Our target is a DUF1330 domain-containing protein from Mycolicibacterium.

Target sequence: MNGERPDLEALSRLPADRPVVMVNLMKFTAQGRDGYQRYVDEATPHLKRIGARVRYAGDRRESVLGSDVWWDAIMVVEYPSPQAFIDMVTDPGYRDAHRLRNDALERHELIATTAWS

Starting binder: VTLAKLYLKLYDILTLADEHKDEGNKDIEDEIMRLASDLYNRLLKKYKKSKDPKERAAIARSMANAAYLYRKAQ

Structure prediction before any mutation:
């Protein structure tokens, strides 16, 4: 939907020469899990091109401690720099993948982190 | 205009292309995508590598004008 404009200025406040690890929290539409797999397939060449690496992806199962969560799945992707993420998401060649992703998700949050190690 | 704001303008131009695609306006969508590709190339190859404030300002003005013209064409 139109309200998912990423705050690219927030990324400019991160160390430019360090990796950023993007935590994706996702709630799929009714048929969205299959649509998200198509997105992953389409996005893979772009991730490889910019040097990004999927660190983890998994389905939410049980809330062992804390509140119930709204998201169905988590995907953790390491980018070699904040600029690498910006370059990918603003590349016109990534647009078809971006549309596939948006169509698959009912709700999404994307949180930039820096690794402890 | 900061570099991050230029990237946001590019993102907004890509969003505009999606809106025209959804409305069935293929010719307008294609023009916007041509513009977006040109602006992206300028950002990656010229703006980020240029240390000359005049070149950076010229690229920024070109991007702002292109975005304005497409918004006006709506």
């Amino acid at each position: 939907m139109n309200g998912e404009r990423p705050d690219l200025e927030a990324l400019s406040r991160l160390p430019a020469d360090r990796p950023v690890v993007m935590v994706n929290l996702m709630k799929f539409t009714a048929q969205g899990r299959d649509g998200y797999q198509r997105y992953v397939d389409e996005a893979t060449p772009h991730l490889k091109r910019i040097g990004a690496r999927v660190r983890y992806a998994g389905d939410r199962r049980e809330s062992v401690l804390g509140s119930d969560v709204w998201w169905d799945a988590i995907m953790v992707v390491e980018y070699p720099s904040p600029q690498a993420f910006i370059d990918m998401v603003t590349d016109p060649g990534y647009r078809d993948a971006h549309r596939l992703r948006n169509d698959a998700l009912e709700r999404h949050e994307l949180i930039a982190t820096t690794a402890w190690s | 205009v900061t570099l991050a704001k230029l990237y946001l303008k590019l993102y907004d131009i890509l969003t505009l292309a999606d809106e025209h695609k959804d409305e069935g306006n293929k010719d307008i969508e294609d023009e916007i995508m041509r513009l977006a590709s040109d602006l992206y190339n300028r950002l990656l190859k010229k703006y980020k590598k240029s240390k000359d404030p005049k070149e950076r300002a010229a690229i920024a003005r070109s991007m702002a004008n292109a975005a304005y013209l497409y918004r006006k064409a709506q």

Every structure and binding outcome here is predicted, and none has been measured.

## Variant 1: K21P and L69F

We begin with K21P and L69F, and the predicted binding outlook is strongly positive. The binder's loop residue K21 lay against target R99, whereas proline only grazes target R95. In helix 3, F69 reaches target P92, where leucine had no steady contact. The pose shifts too: binder Y7 loses its hydrogen bond to target D87, and binder R61 forms a salt bridge there. We can't separate the mutations here, and both go into the current lead.

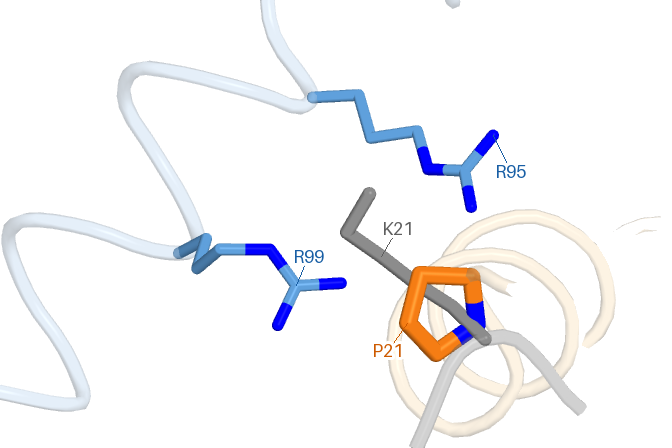
K21P near target R95 and R99, with the old side chain gray, the new one orange and target residues blue. Each close-up shows one of several predicted models, with close polar atoms joined by dashes; the text follows the consensus of the predictions, so the two can differ.

## Variant 2: A4P

The predicted effect of A4P on binding is severely detrimental. Alanine, early in helix 1, rests on target E9; with proline, the binder has no reliable placement. Proline lacks a backbone NH and may distort this end of the helix.

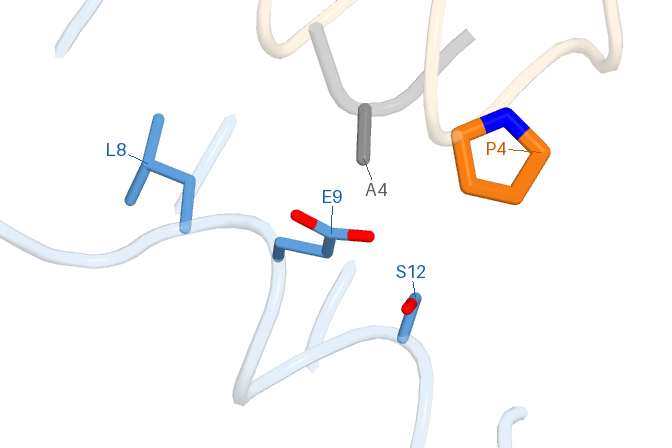
A4P beside target L8, E9 and S12.

## Variant 3: A4Q and D18N

Against the current lead, A4Q with D18N sharply lowers predicted affinity. No dependable pose emerges. Glutamine adds bulk beside target E9, while asparagine removes the charge behind D18's salt bridge to target R99. Either could be responsible.

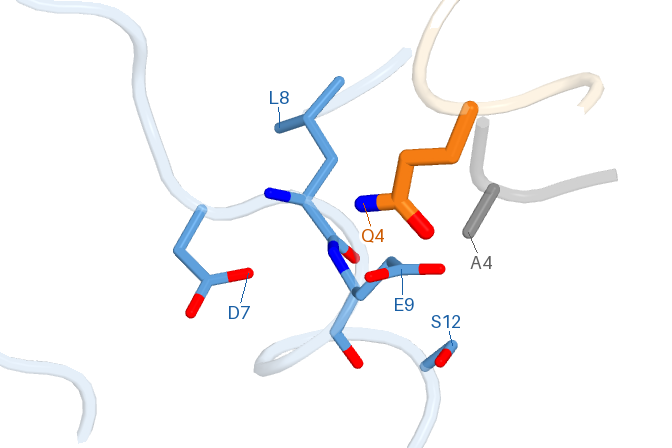
A4Q, laid onto the earlier design's pose, near target D7, L8, E9 and S12.

## Variant 4: D12N

For D12N, the computed binding outlook is strongly negative. This helix 1 aspartate forms a salt bridge with target R5, and with asparagine the pose becomes uncertain. The two side chains are nearly the same shape, so the charge probably matters.

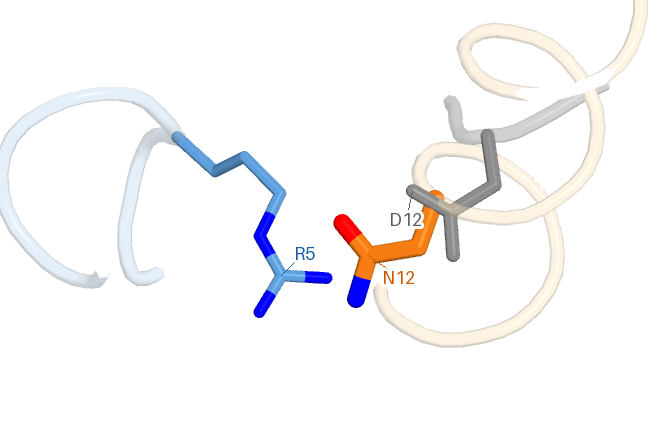
D12N beside target R5.

## Variant 5: K5E

The modelled effect of K5E on binding is very unfavorable. The lysine in helix 1 lies against target E9, and the glutamate version finds no convincing position. Repulsion between neighboring carboxylates is a plausible reason.

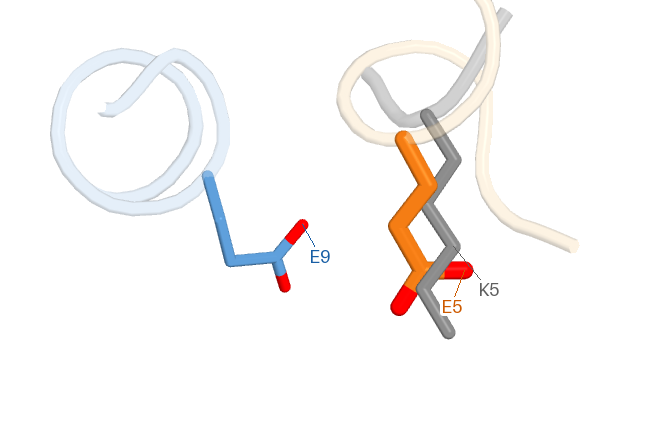
K5E beside target E9.

## Variant 6: S62A

With the current lead as our baseline, S62A raises predicted affinity. Neither residue at this helix 3 position steadily touches the target, so the benefit is probably indirect; alanine favors a helix more than serine does. Elsewhere, binder L14 gains packing on target P92 as binder F69 leaves it. Target R95 picks up a hydrogen bond from binder T15, loses one to binder A17's backbone, and no longer sits near the like charge of binder K72. We carry S62A forward.

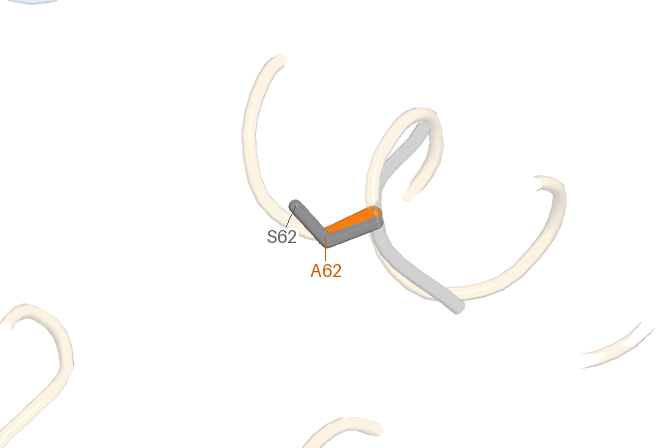
S62A, with no target residue close enough to draw.

## Variant 7: L8E and L14N

Now take L8E with L14N, where the predicted outlook for binding is much poorer. In helix 1, binder L8 packs against the target's R5 and L8, and binder L14 against its T90, P92 and R95. With both made polar, the complex can't be modelled with confidence. Lost hydrophobic packing is a likely cause, though we can't apportion the blame.

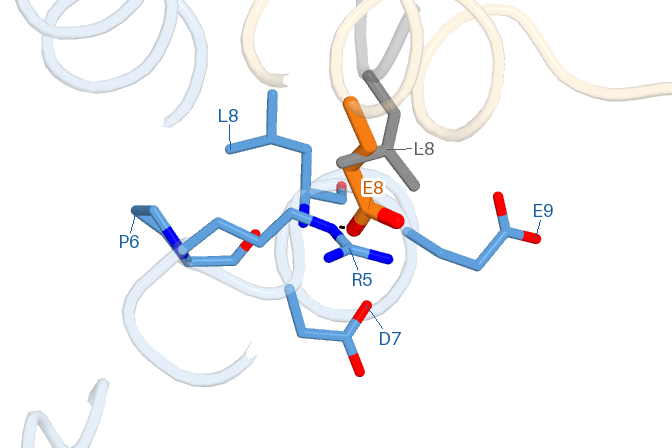
L8E near target R5, P6, L8 and E9.

## Variant 8: L14W

The computed effect of L14W on binding is detrimental. Tryptophan keeps target T90 and R95, reaches Y94 and H98, and hydrogen-bonds to the backbone of D91. But it gives up P92, and binder T15 loses its hydrogen bond to target R95. The big ring seems to win its new contacts at the expense of more useful ones.

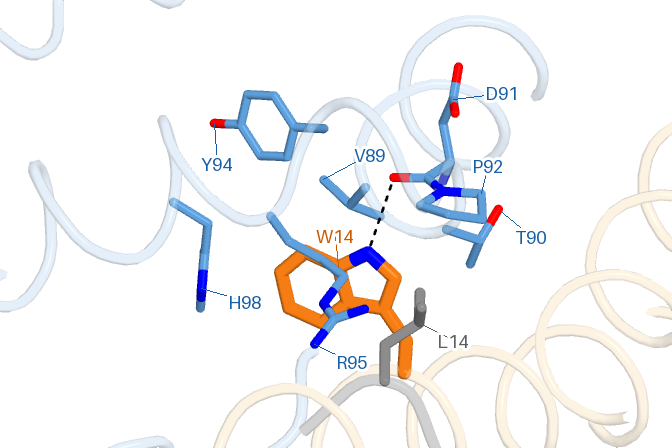
L14W among target T90, D91, P92, Y94, R95 and H98.

## Variant 9: L14I

Relative to the current lead, L14I lowers expected affinity. Isoleucine also keeps target T90 and R95 and misses P92. Meanwhile, target R95 loses its hydrogen bond with binder T15 and its salt bridge with binder D18. Isoleucine is leucine's size but branches nearer the backbone, which suggests that this site is particular about shape.

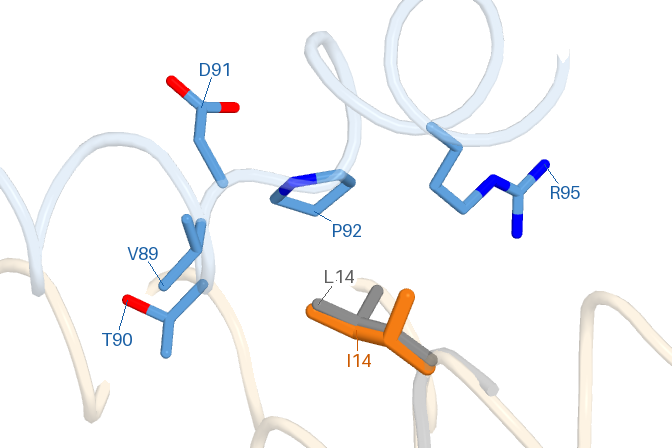
L14I beside target T90, P92 and R95.

## Variant 10: T15D

For T15D, the modelled binding outlook is markedly negative. Threonine, in helix 1, hydrogen-bonds to target R95, while aspartate forms a salt bridge with target R5 instead. Binder Y11 also loses its hydrogen bond to target H98, and binder Y7 its packing on target Q83. The new charge pair apparently doesn't repay those losses.

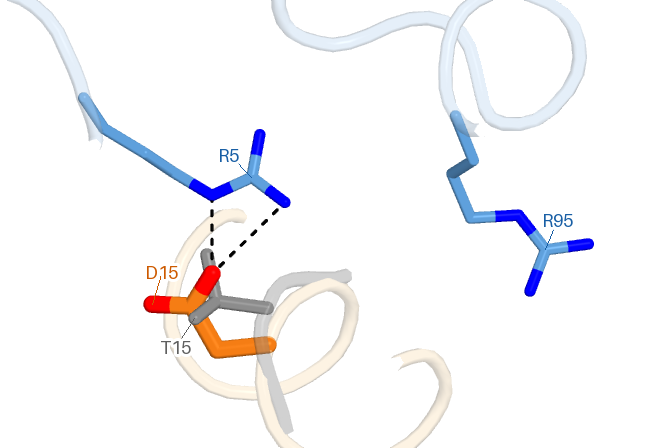
T15D with target R5 and R95.

## Variant 11: Y11F and R61W

The predicted effect of Y11F with R61W on binding is heavily detrimental. In helix 1, Y11 packs on target R5, P6 and V89 and hydrogen-bonds to H98. Phenylalanine touches P6, V89 and H98, but has no hydroxyl for that bond. In helix 3, tryptophan lies on target D87 and D91, without arginine's salt bridge to D87. Either polar loss could matter.

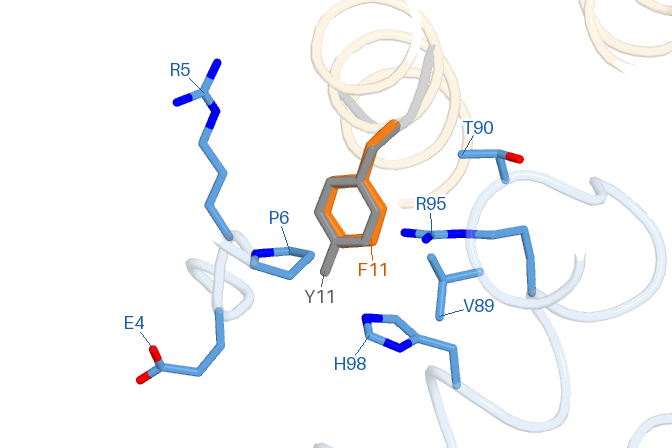
Y11F near target R5, P6, V89 and H98.

## Variant 12: A4K and R61L

Compared with the current lead, A4K plus R61L greatly reduces predicted affinity. Lysine extends alanine's contact with target E9 to S12 and I86. Leucine still touches target D87 but cannot pair with its charge. Notice that both R61 replacements forfeit this salt bridge, although each arrives with a second mutation that might be at fault.

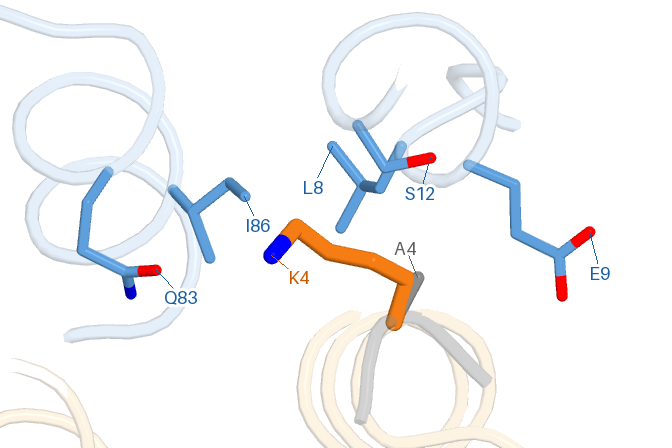
A4K near target E9, S12 and I86.

## Variant 13: Y7W

With Y7W, the computed outlook for binding is far worse. This helix 1 tyrosine packs on target Q83 and I86; tryptophan keeps I86 but trades Q83 for T90. Further along, binder L14 loses target P92, and binder T15 its bond to target R95. Perhaps the larger ring changes how the helix sits.

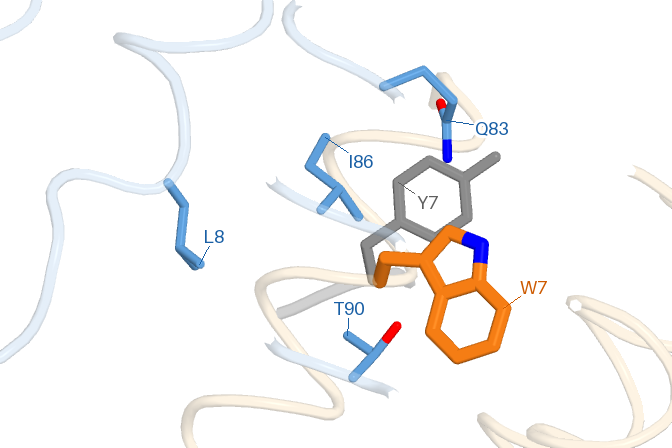
Y7W beside target Q83, I86 and T90.

## Variant 14: D12S and T15A

The expected effect of D12S with T15A on binding is unfavorable. Serine only brushes target R5, where aspartate had a salt bridge, and alanine can't replace threonine's hydrogen bond to target R95. Binder D18 loses its salt bridge to R95 as well. The hold on both arginines appears to loosen, and neither mutation is isolated.

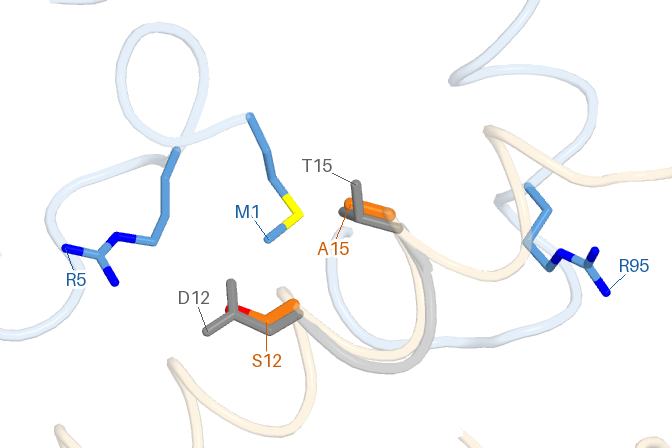
D12S and T15A near target R5 and R95.

## Variant 15: Y11M

Taking the current lead as baseline, Y11M lowers modelled affinity. Methionine preserves the packing on target R5, P6 and V89 and adds T90. Like phenylalanine, though, it makes no hydrogen bond to target H98, and the bonds from binder T15 and D18 to target R95 go too. Packing alone seems insufficient at position 11.

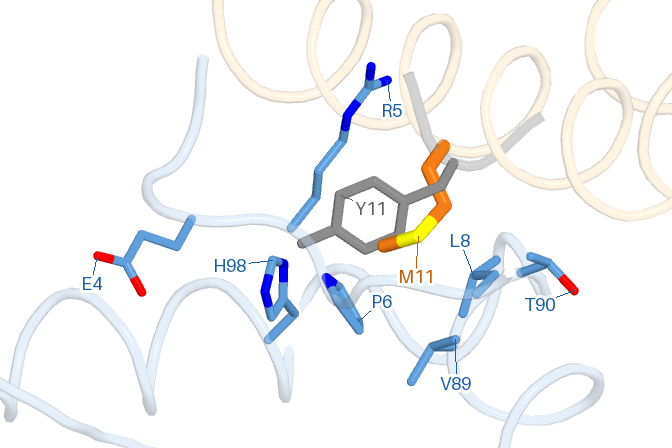
Y11M among target R5, P6, V89, T90 and H98.

## Variant 16: F69L

For F69L, the predicted binding outlook is positive. This restores the starting residue in helix 3. Neither side chain holds a steady target contact in this background, so the contacts don't explain the gain. It does hint that K21P drove the first variant's improvement, though S62A has since changed the setting. This becomes the current lead.

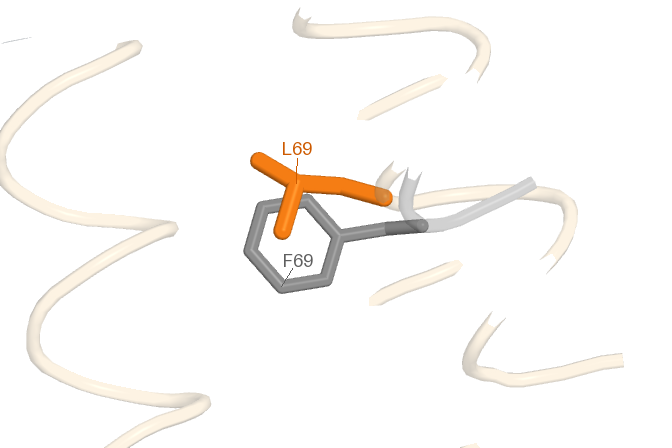
F69L, with no target residue near enough to show.

## Variant 17: N65E

The computed effect of N65E on binding is severely detrimental. Asparagine, in helix 3, hydrogen-bonds to the backbone of target T90 and packs on P92; with glutamate, no trustworthy pose appears. Glutamate lacks the amide's hydrogen-bond donor, and its charge may be unwelcome near target D91.

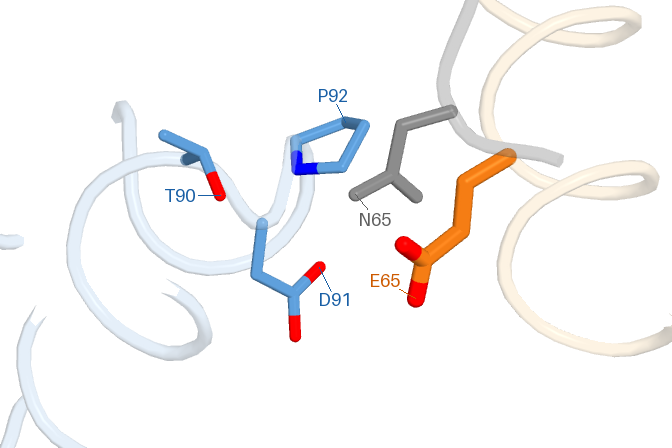
N65E beside target T90, D91 and P92.

## What the predictions favor

Our best design is variant 16, which differs from the start only by K21P and S62A. It has a confidently modelled interface and is predicted to bind far better than the starting binder.

Final binder: VTLAKLYLKLYDILTLADEHPDEGNKDIEDEIMRLASDLYNRLLKKYKKSKDPKERAAIARAMANAAYLYRKAQ

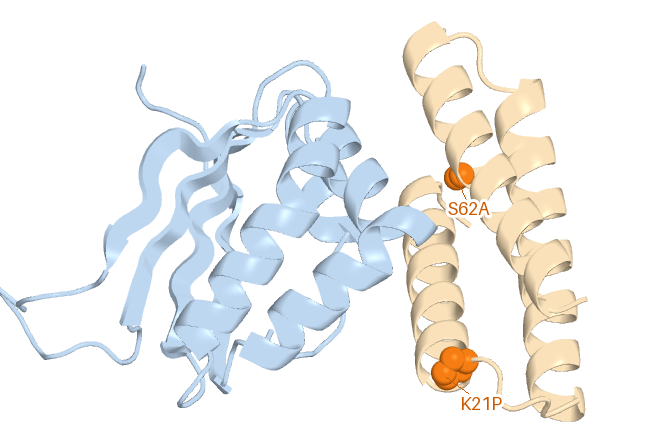
The final complex, with the target pale blue, the binder pale orange and side chains that differ from the start as orange spheres.

So what does this target want? The predictions favor a binder whose helix 1 supplies closely fitted packing: Y7 on target Q83 and I86, L8 on the target's R5 and L8, L10 on target T90, and L14 on target T90, P92 and R95. Position 11 does best as tyrosine, which both packs and hydrogen-bonds to target H98.

Around that packing, they favor partners for the target's charges. Binder D12 meets target R5, binder T15 and D18 meet target R95, and D18 also reaches target R99. From helix 3, binder R61 pairs with target D87, while N65 offers a neutral amide to the target's T90 backbone. Beside target E9, small A4 and positive K5 are preferred. The evidence for L8, D18 and R61 comes from paired mutations, and L10 is never varied.

The models argue against proline at binder position 4, acidic residues at 5, 15 or 65, tryptophan at 7 or 14, isoleucine at 14, and removing the charge at 12. The two retained mutations make little or no contact with the target, so the predictions favor preserving the contact residues and tuning the loop and helices that support them.